The target is a PAS domain-containing protein from Caulobacteraceae.

Target sequence: MLDYLARQYADSDTAVVITDVDFSATGPKILFSNAAAERMTGYAPSEMIGRTPRMLQGAGTTLAARKALARAIRRDDRSTVVIRNYRKNGEPYDCAISVQILRDAAGAPTLALAFEQERPIRAGRRRTFGD

Starting nanobody sequence: QVQLQESGGGSVQAGGSLRLSCVASGSTSGIEFMDWYRQAPGKQRELVAGIFSGGRTFYGDFVKGRFTISRDNAKNTVYLQMDSLKPEDTAVYYCAAFSLSPEGPPRNYWGHGTQVTVSS

Predicted starting complex, target first:
Amino acid sequence: MLDYLARQYADSDTAVVITDVDFSATGPKILFSNAAAERMTGYAPSEMIGRTPRMLQGAGTTLAARKALARAIRRDDRSTVVIRNYRKNGEPYDCAISVQILRDAAGAPTLALAFEQERPIRAGRRRTFGD
Amino acid sequence: QVQLQESGGGSVQAGGSLRLSCVASGSTSGIEFMDWYRQAPGKQRELVAGIFSGGRTFYGDFVKGRFTISRDNAKNTVYLQMDSLKPEDTAVYYCAAFSLSPEGPPRNYWGHGTQVTVSS
């Protein structure tokens, strides 16, 4: 599965990050990020692999957004969550994230597939995704 | 925009089989994958199966080899073959599509659902 997704999304215009499914305090660990994710974040894949996606969060990342992302992942409902992230150079950006949990034929979770898209910063506005 | 139309639902006795179909129409080129969800009364909606545009499949935790997702690219149609049906499979089954666009947010499109009823 990981090799298939890496080939499919390597040159996608959409930022893709793939992790393992260890959602403990030390995980999940990044297993793949594509060129679009490098352009968005400023981190090369070699700088992201083995680290957690929390590496992109910072002082402006709200607890509410972190909780909404955790709920979306736990519910496996693929809802989009907007979270404040920070590039390698420290610049803030708002990131719309949709996560799909991938399971094998036995139903065991194997990978988390994240699609990420930068949104214009709109300070003080609440965002909802219900489409 | 994407429109999804399910068909093939109905009533069947336990141990029986049904085949659901979902036809996608409209702006389908941005679809990354299509999938099936189900929702029984009083329960949360849950993933049944999905298929990537490249043909790789993924399944929900309860399926355990009883259901198979497939696609016909020429018809923009995704199928759910449901075998060894049990009364607990009784639900409304929804087709969904996940679509990406460079100009806007990712979108989830949903069909109206088709009822599956499995009697003991």

Every structure and every binding effect described here is a computer prediction, and none has been measured.

The first mutant carries the substitution Arg107Glu in CDR3 of the binder (residues are counted straight along the chain). In the starting design, Arg107 makes no steady contact with the target. After Arg107Glu, the binder is predicted to bind more loosely, so the starting design remains the best so far. The model does not settle on a placement for the new glutamate. The contacts therefore do not explain the loss, although the reversal of charge may be felt at a distance.

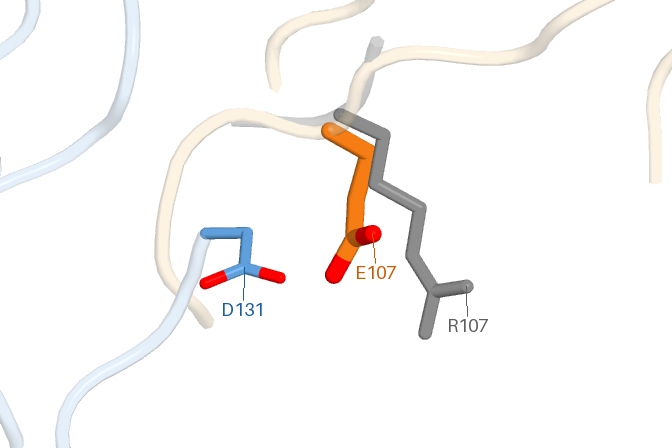
Close-up of Arg107Glu, with the old side chain in gray, the new one in orange and the target's Asp131 in blue. Each close-up shows one of several predicted models, with close polar atoms joined by dashes; only those that persist from model to model count as bonds in the text.

The substitution Phe33Tyr lies in CDR1, where the binder's Phe33 rests against Arg78, Gln100 and Phe115 of the target. The Phe33Tyr variant is predicted to bind the target worse, and it is not carried forward. Tyr33 keeps all three neighbours and adds a hydrogen bond to Gln100. A plausible reading is that burying a polar hydroxyl costs more than this one bond returns.

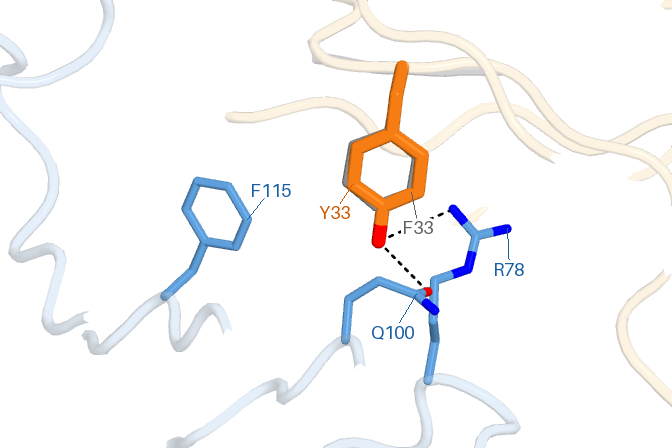
Close-up of Phe33Tyr beside Arg78, Gln100 and Phe115 of the target.

In CDR2, Arg56 of the binder lies along Met1 and Tyr4 of the target, and the substitution Arg56Val replaces it with a short, uncharged side chain. The Arg56Val variant shows better predicted binding and becomes the best design so far. Val56 touches the same two residues. A nonpolar side chain probably suits these largely hydrophobic neighbours better than a charged one, which gives up water when it is covered.

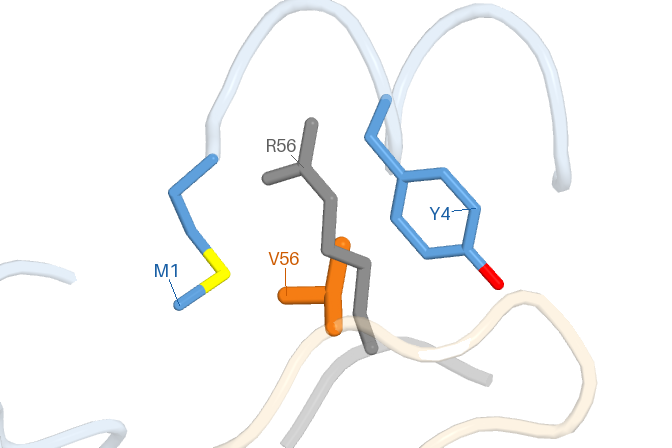
Close-up of Arg56Val with Met1 and Tyr4 of the target.

Position 33 is changed again, this time by Phe33Ile, in the background that now holds Val56. Here the phenylalanine is modelled against the target's Arg78 and Phe115. The predicted binding verdict for Phe33Ile in the binder is improved, and the substitution is kept. Ile33 reaches Arg78, Gln100 and Phe115. Around it, the binder's Glu32 and Phe52 now touch Phe115 and Ser53 forms a hydrogen bond to Gln8, while Val56 loses Met1 and the backbone of Gly104 loses its hydrogen bond to Gln117. The smaller aliphatic side chain may let its neighbours settle more closely around Phe115.

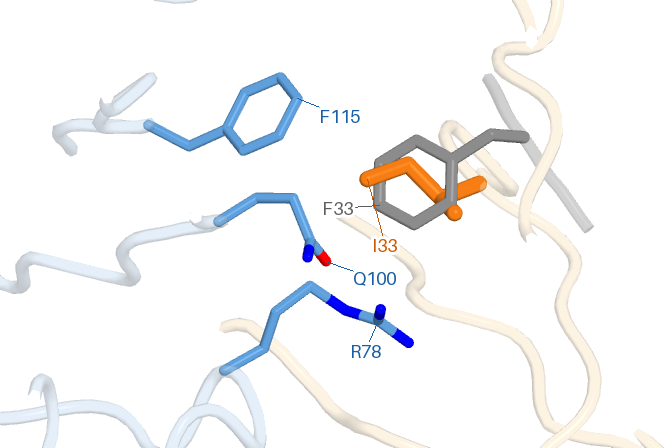
Close-up of Phe33Ile with Arg78, Gln100 and Phe115 of the target.

The substitution Gly54Lys falls in CDR2, where the binder's Gly54 has no side chain and offers its backbone to Gln8 of the target in a hydrogen bond. After Gly54Lys, the binder is expected to bind more loosely, and glycine is retained. The backbone of Lys54 bonds to both Tyr4 and Gln8, and its side chain lies against Gln8. Nearby, however, Ser53 loses its hydrogen bond to Gln8 and Asp61 loses its contact with Arg103. The long, charged side chain may simply be too large to fit without disturbing its neighbours.

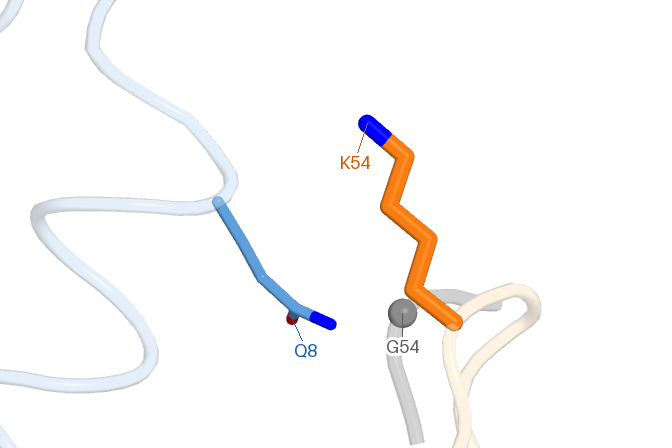
Close-up of Gly54Lys beside Gln8 of the target.

Asp35, in CDR1, forms a salt bridge with Arg78 of the target. The substitution Asp35Ser removes the charge and shortens the side chain. The Asp35Ser variant is predicted to bind the target better and becomes the best design so far. Ser35 keeps a hydrogen bond to Arg78, whereas Asn108 of the binder loses its own bond to that side chain. The contact list alone would not suggest a gain. One possible reason is that a buried aspartate pays heavily for losing its water, a cost that the neutral serine largely avoids.

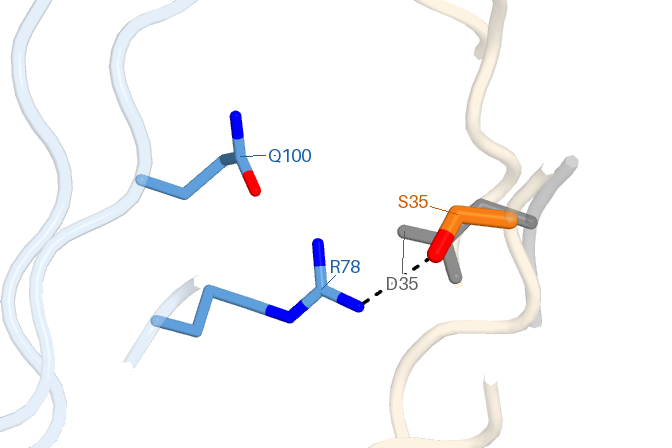
Close-up of Asp35Ser with Arg78 and Gln100 of the target.

Val56, introduced earlier in CDR2, now lies against Tyr4 and Leu5 of the target, and the substitution Val56Leu lengthens it slightly. The Val56Leu variant shows essentially unchanged predicted binding, and valine stays in the best design so far. Leu56 touches the same pair. Glu32 gains a hydrogen bond to Gln8 and a contact with Tyr9, and Pro105 gains one with Arg119, without visible benefit. The site seems to accept either of these nonpolar side chains.

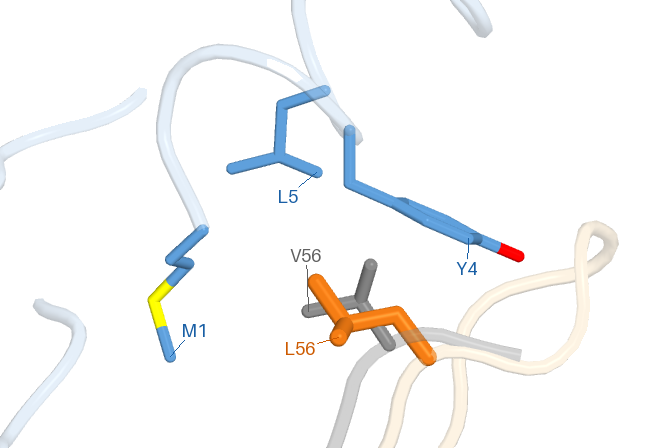
Close-up of Val56Leu with Met1, Tyr4 and Leu5 of the target.

The substitution Pro106Arg is in CDR3. Pro106 of the binder bonds through its backbone to Thr80 of the target and rests on Gln117. The predicted binding verdict for Pro106Arg in the binder is worsened, and proline is kept. The contacts do not explain this: the side chain of Arg106 bonds to the backbone of Ala96, Phe115 and Glu116 and lies against Phe115, Glu116 and Gln117, while Tyr59 and Lys64 gain backbone hydrogen bonds to Arg103 and Ala105. Holding a long, flexible, charged side chain in place may cost more than these contacts repay.

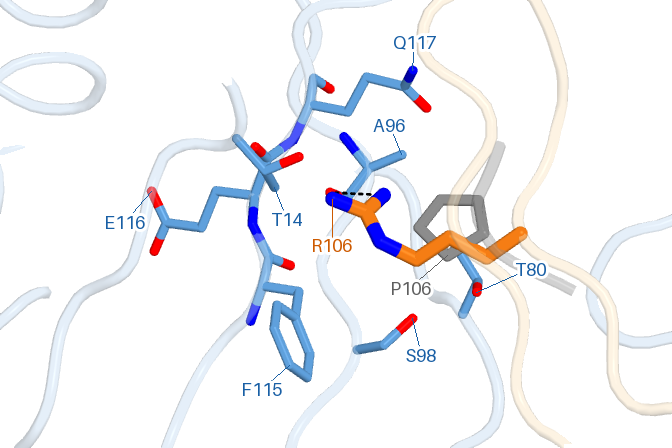
Close-up of Pro106Arg among Thr80, Ala96, Phe115, Glu116 and Gln117 of the target.

Next to it, Pro105 of the binder sits at the margin of Gln117 and Arg119, with only light contact, and is replaced in Pro105Asn. After Pro105Asn, the binder likely binds about as it did, and the best design so far is unchanged. Asn105 forms a hydrogen bond to Arg119, and the backbone of Gly65 pairs with that of Ala105 in the target. Asn108 exchanges a bond to the backbone of Arg78 for one to its side chain. A polar contact with a charged residue at the margin probably adds little, since water can serve both partners nearly as well.

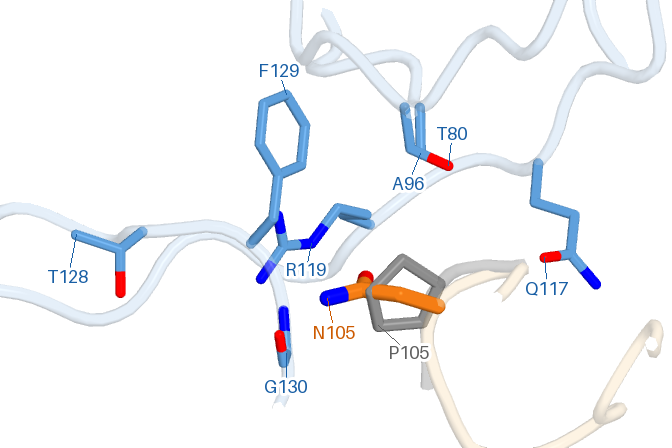
Close-up of Pro105Asn with Gln117 and Arg119 among the target residues shown.

Glu103, also in CDR3, comes only lightly near Arg119 of the target, and Glu103Val replaces its acid with a small nonpolar side chain. The Glu103Val variant is predicted to bind the target about as well, and it is not carried forward. Val103 has no steady contact, and the backbone of Pro106 loses its bond to Thr80. The glutamate was hardly engaged, which may be why its charge is not missed.

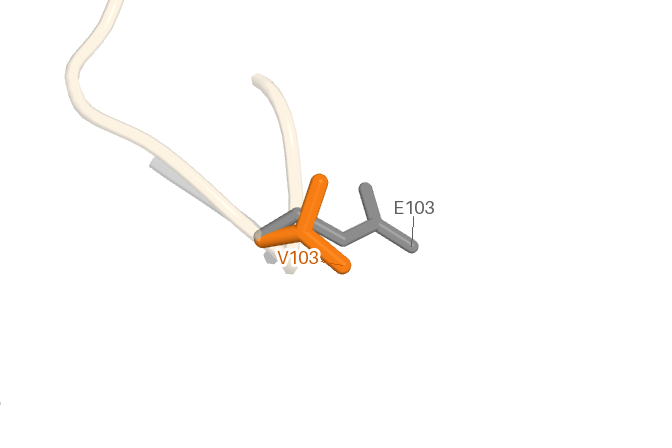
Close-up of Glu103Val, with no target residue near enough to be drawn.

Ala96 lies at the start of CDR3, its small side chain just grazing Arg78 of the target. The substitution Ala96Trp puts the largest natural side chain there. The Ala96Trp variant shows far poorer predicted binding, and alanine is retained. Trp96 does lie against Arg78, but Ile33 shifts its contact from Arg78 to Gln100, Ser35 loses its hydrogen bond to Arg78, and Tyr37 loses Asp77. A new backbone bond from Gly54 to Gln8 does not make up for this. The bulk of tryptophan probably displaces the residues that surround Arg78.

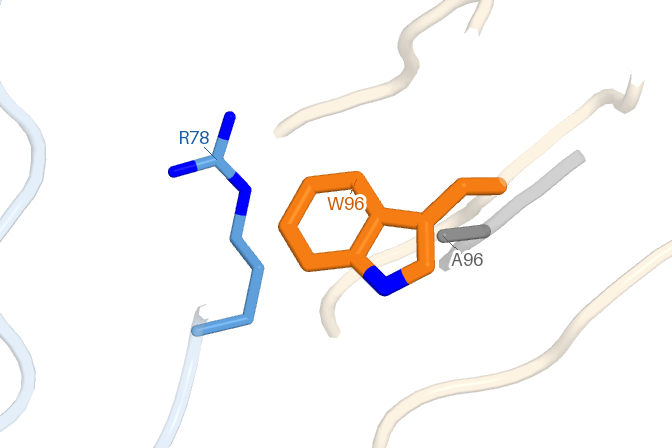
Close-up of Ala96Trp beside Arg78 of the target.

Phe58 of CDR2 covers Gln100 and Leu102 of the target, and Phe58Gly removes its side chain altogether. The predicted binding verdict for Phe58Gly in the binder is much worsened, so phenylalanine stays. The model finds no dependable placement for Gly58. The likely cause is the loss of a large hydrophobic surface, with nothing to fill the space.

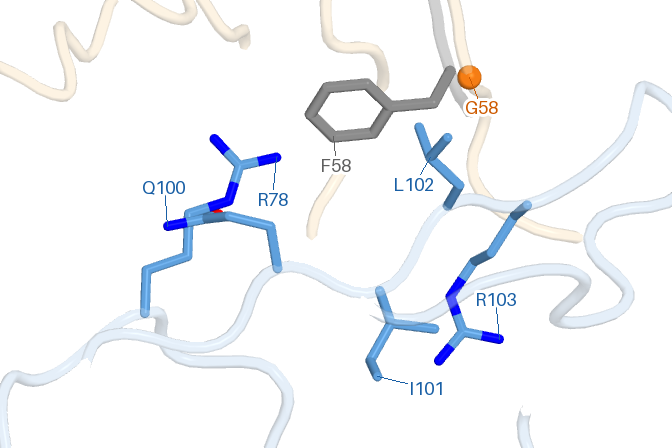
Close-up of Phe58Gly with Gln100 and Leu102 among the target residues shown.

Phe52, another CDR2 aromatic, is surrounded by Leu5, Tyr9, Leu102, Leu113 and Phe115 of the target. The substitution Phe52Trp keeps the aromatic character but enlarges the side chain. After Phe52Trp, the binder is predicted to bind much more loosely, and the best design so far stands. Trp52 has no reliably modelled position. The pocket is probably too closely filled by phenylalanine to admit a larger ring system.

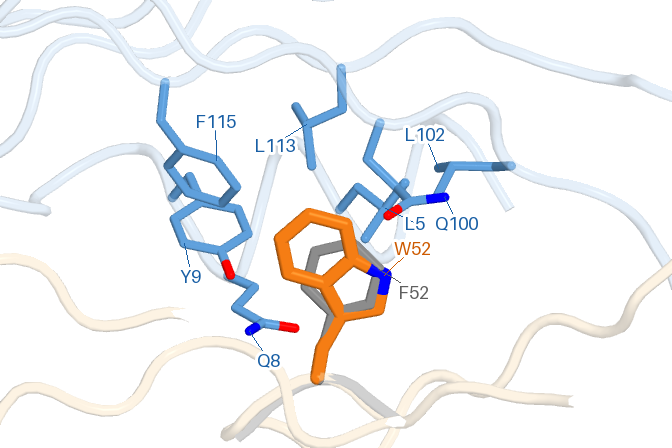
Close-up of Phe52Trp with Leu5, Tyr9, Leu102, Leu113 and Phe115 of the target.

In CDR3, Gly104 of the binder lies lightly against Gln117 and Arg119 of the target, and Gly104Ile gives it a branched hydrophobic side chain. The Gly104Ile variant is predicted to bind the target about as well, and glycine is kept. Ile104 only grazes Gln117. Pro105 gains contact with Arg119, and Asn108 again trades the backbone of Arg78 for its side chain. The added hydrophobic surface finds little to cover here, which probably explains the small effect.

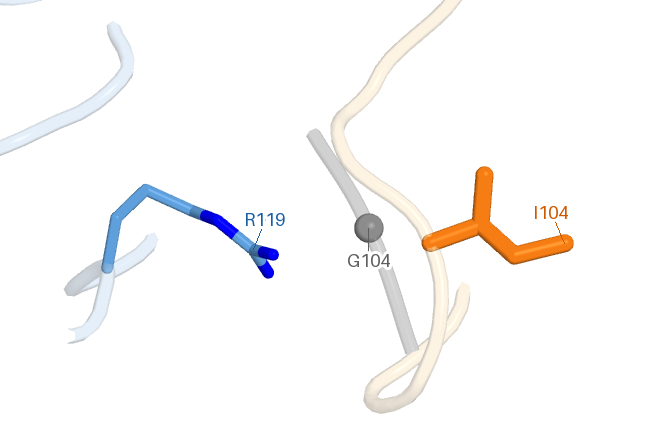
Close-up of Gly104Ile beside Arg119 of the target.

The substitution Ile33Leu returns to CDR1, where Ile33 now touches Arg78 and Phe115 of the target. It preserves size and polarity and changes only where the side chain branches. The Ile33Leu variant shows poorer predicted binding, and isoleucine remains. Leu33 touches the same two residues, so the contacts do not explain the loss. The difference in shape is the most likely cause.

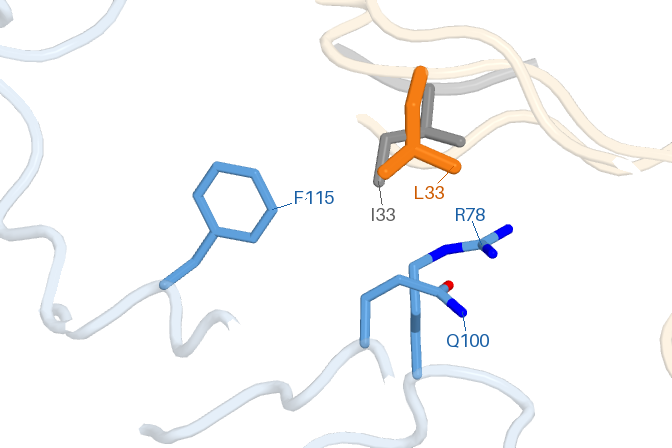
Close-up of Ile33Leu with Arg78, Gln100 and Phe115 of the target.

Leu100 of CDR3 rests against Thr14 and Phe115 of the target, and Leu100Val shortens it. The predicted binding verdict for Leu100Val in the binder is improved, and the substitution is carried forward. Val100 keeps both contacts. Gly54 gains a backbone bond to Gln8 and Asn108 one to the side chain of Arg78, while Arg45 loses a salt bridge with Asp77 and Asn108 its bond to the backbone of Arg78. The more compact side chain may fit this spot better, though the mixed changes elsewhere leave the reason uncertain.

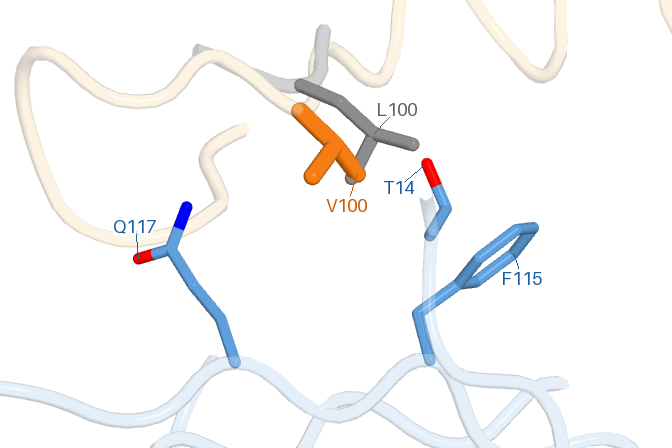
Close-up of Leu100Val with Thr14, Phe115 and Gln117 of the target.

This mutant is the best design overall. It combines Phe33Ile, Asp35Ser, Arg56Val and Leu100Val, and is predicted to bind far better than the starting design.

Final nanobody sequence: QVQLQESGGGSVQAGGSLRLSCVASGSTSGIEIMSWYRQAPGKQRELVAGIFSGGVTFYGDFVKGRFTISRDNAKNTVYLQMDSLKPEDTAVYYCAAFSVSPEGPPRNYWGHGTQVTVSS

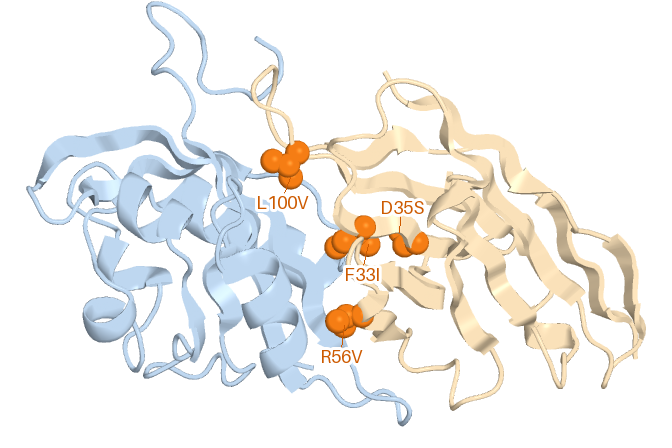
The whole final complex, with the target in pale blue, the binder in pale orange and the side chains that differ from the start as orange spheres.

The predictions favor a binder that covers the target's hydrophobic patch with closely fitted nonpolar side chains. Positions 52 and 58 appear to carry much of the interface: phenylalanine is favored over tryptophan at the first and over glycine at the second. Position 33, against Arg78 and Phe115, favors isoleucine over phenylalanine, tyrosine and leucine, so shape matters there as well as polarity. Position 56 favors a small or medium nonpolar side chain over arginine, and position 100 favors valine over leucine. Near Arg78, a neutral serine at position 35 is preferred to aspartate, and position 96 should stay small. Position 54 favors glycine over lysine, and position 106 proline over arginine, even though that arginine gains contacts. Positions 103, 104 and 105 tolerate the single changes tried and offer little leverage. Glutamate at position 107 is best avoided, for reasons the contacts do not show. Overall, the predictions warn against excess bulk in filled sites and against adding polar or charged groups merely to gain another contact.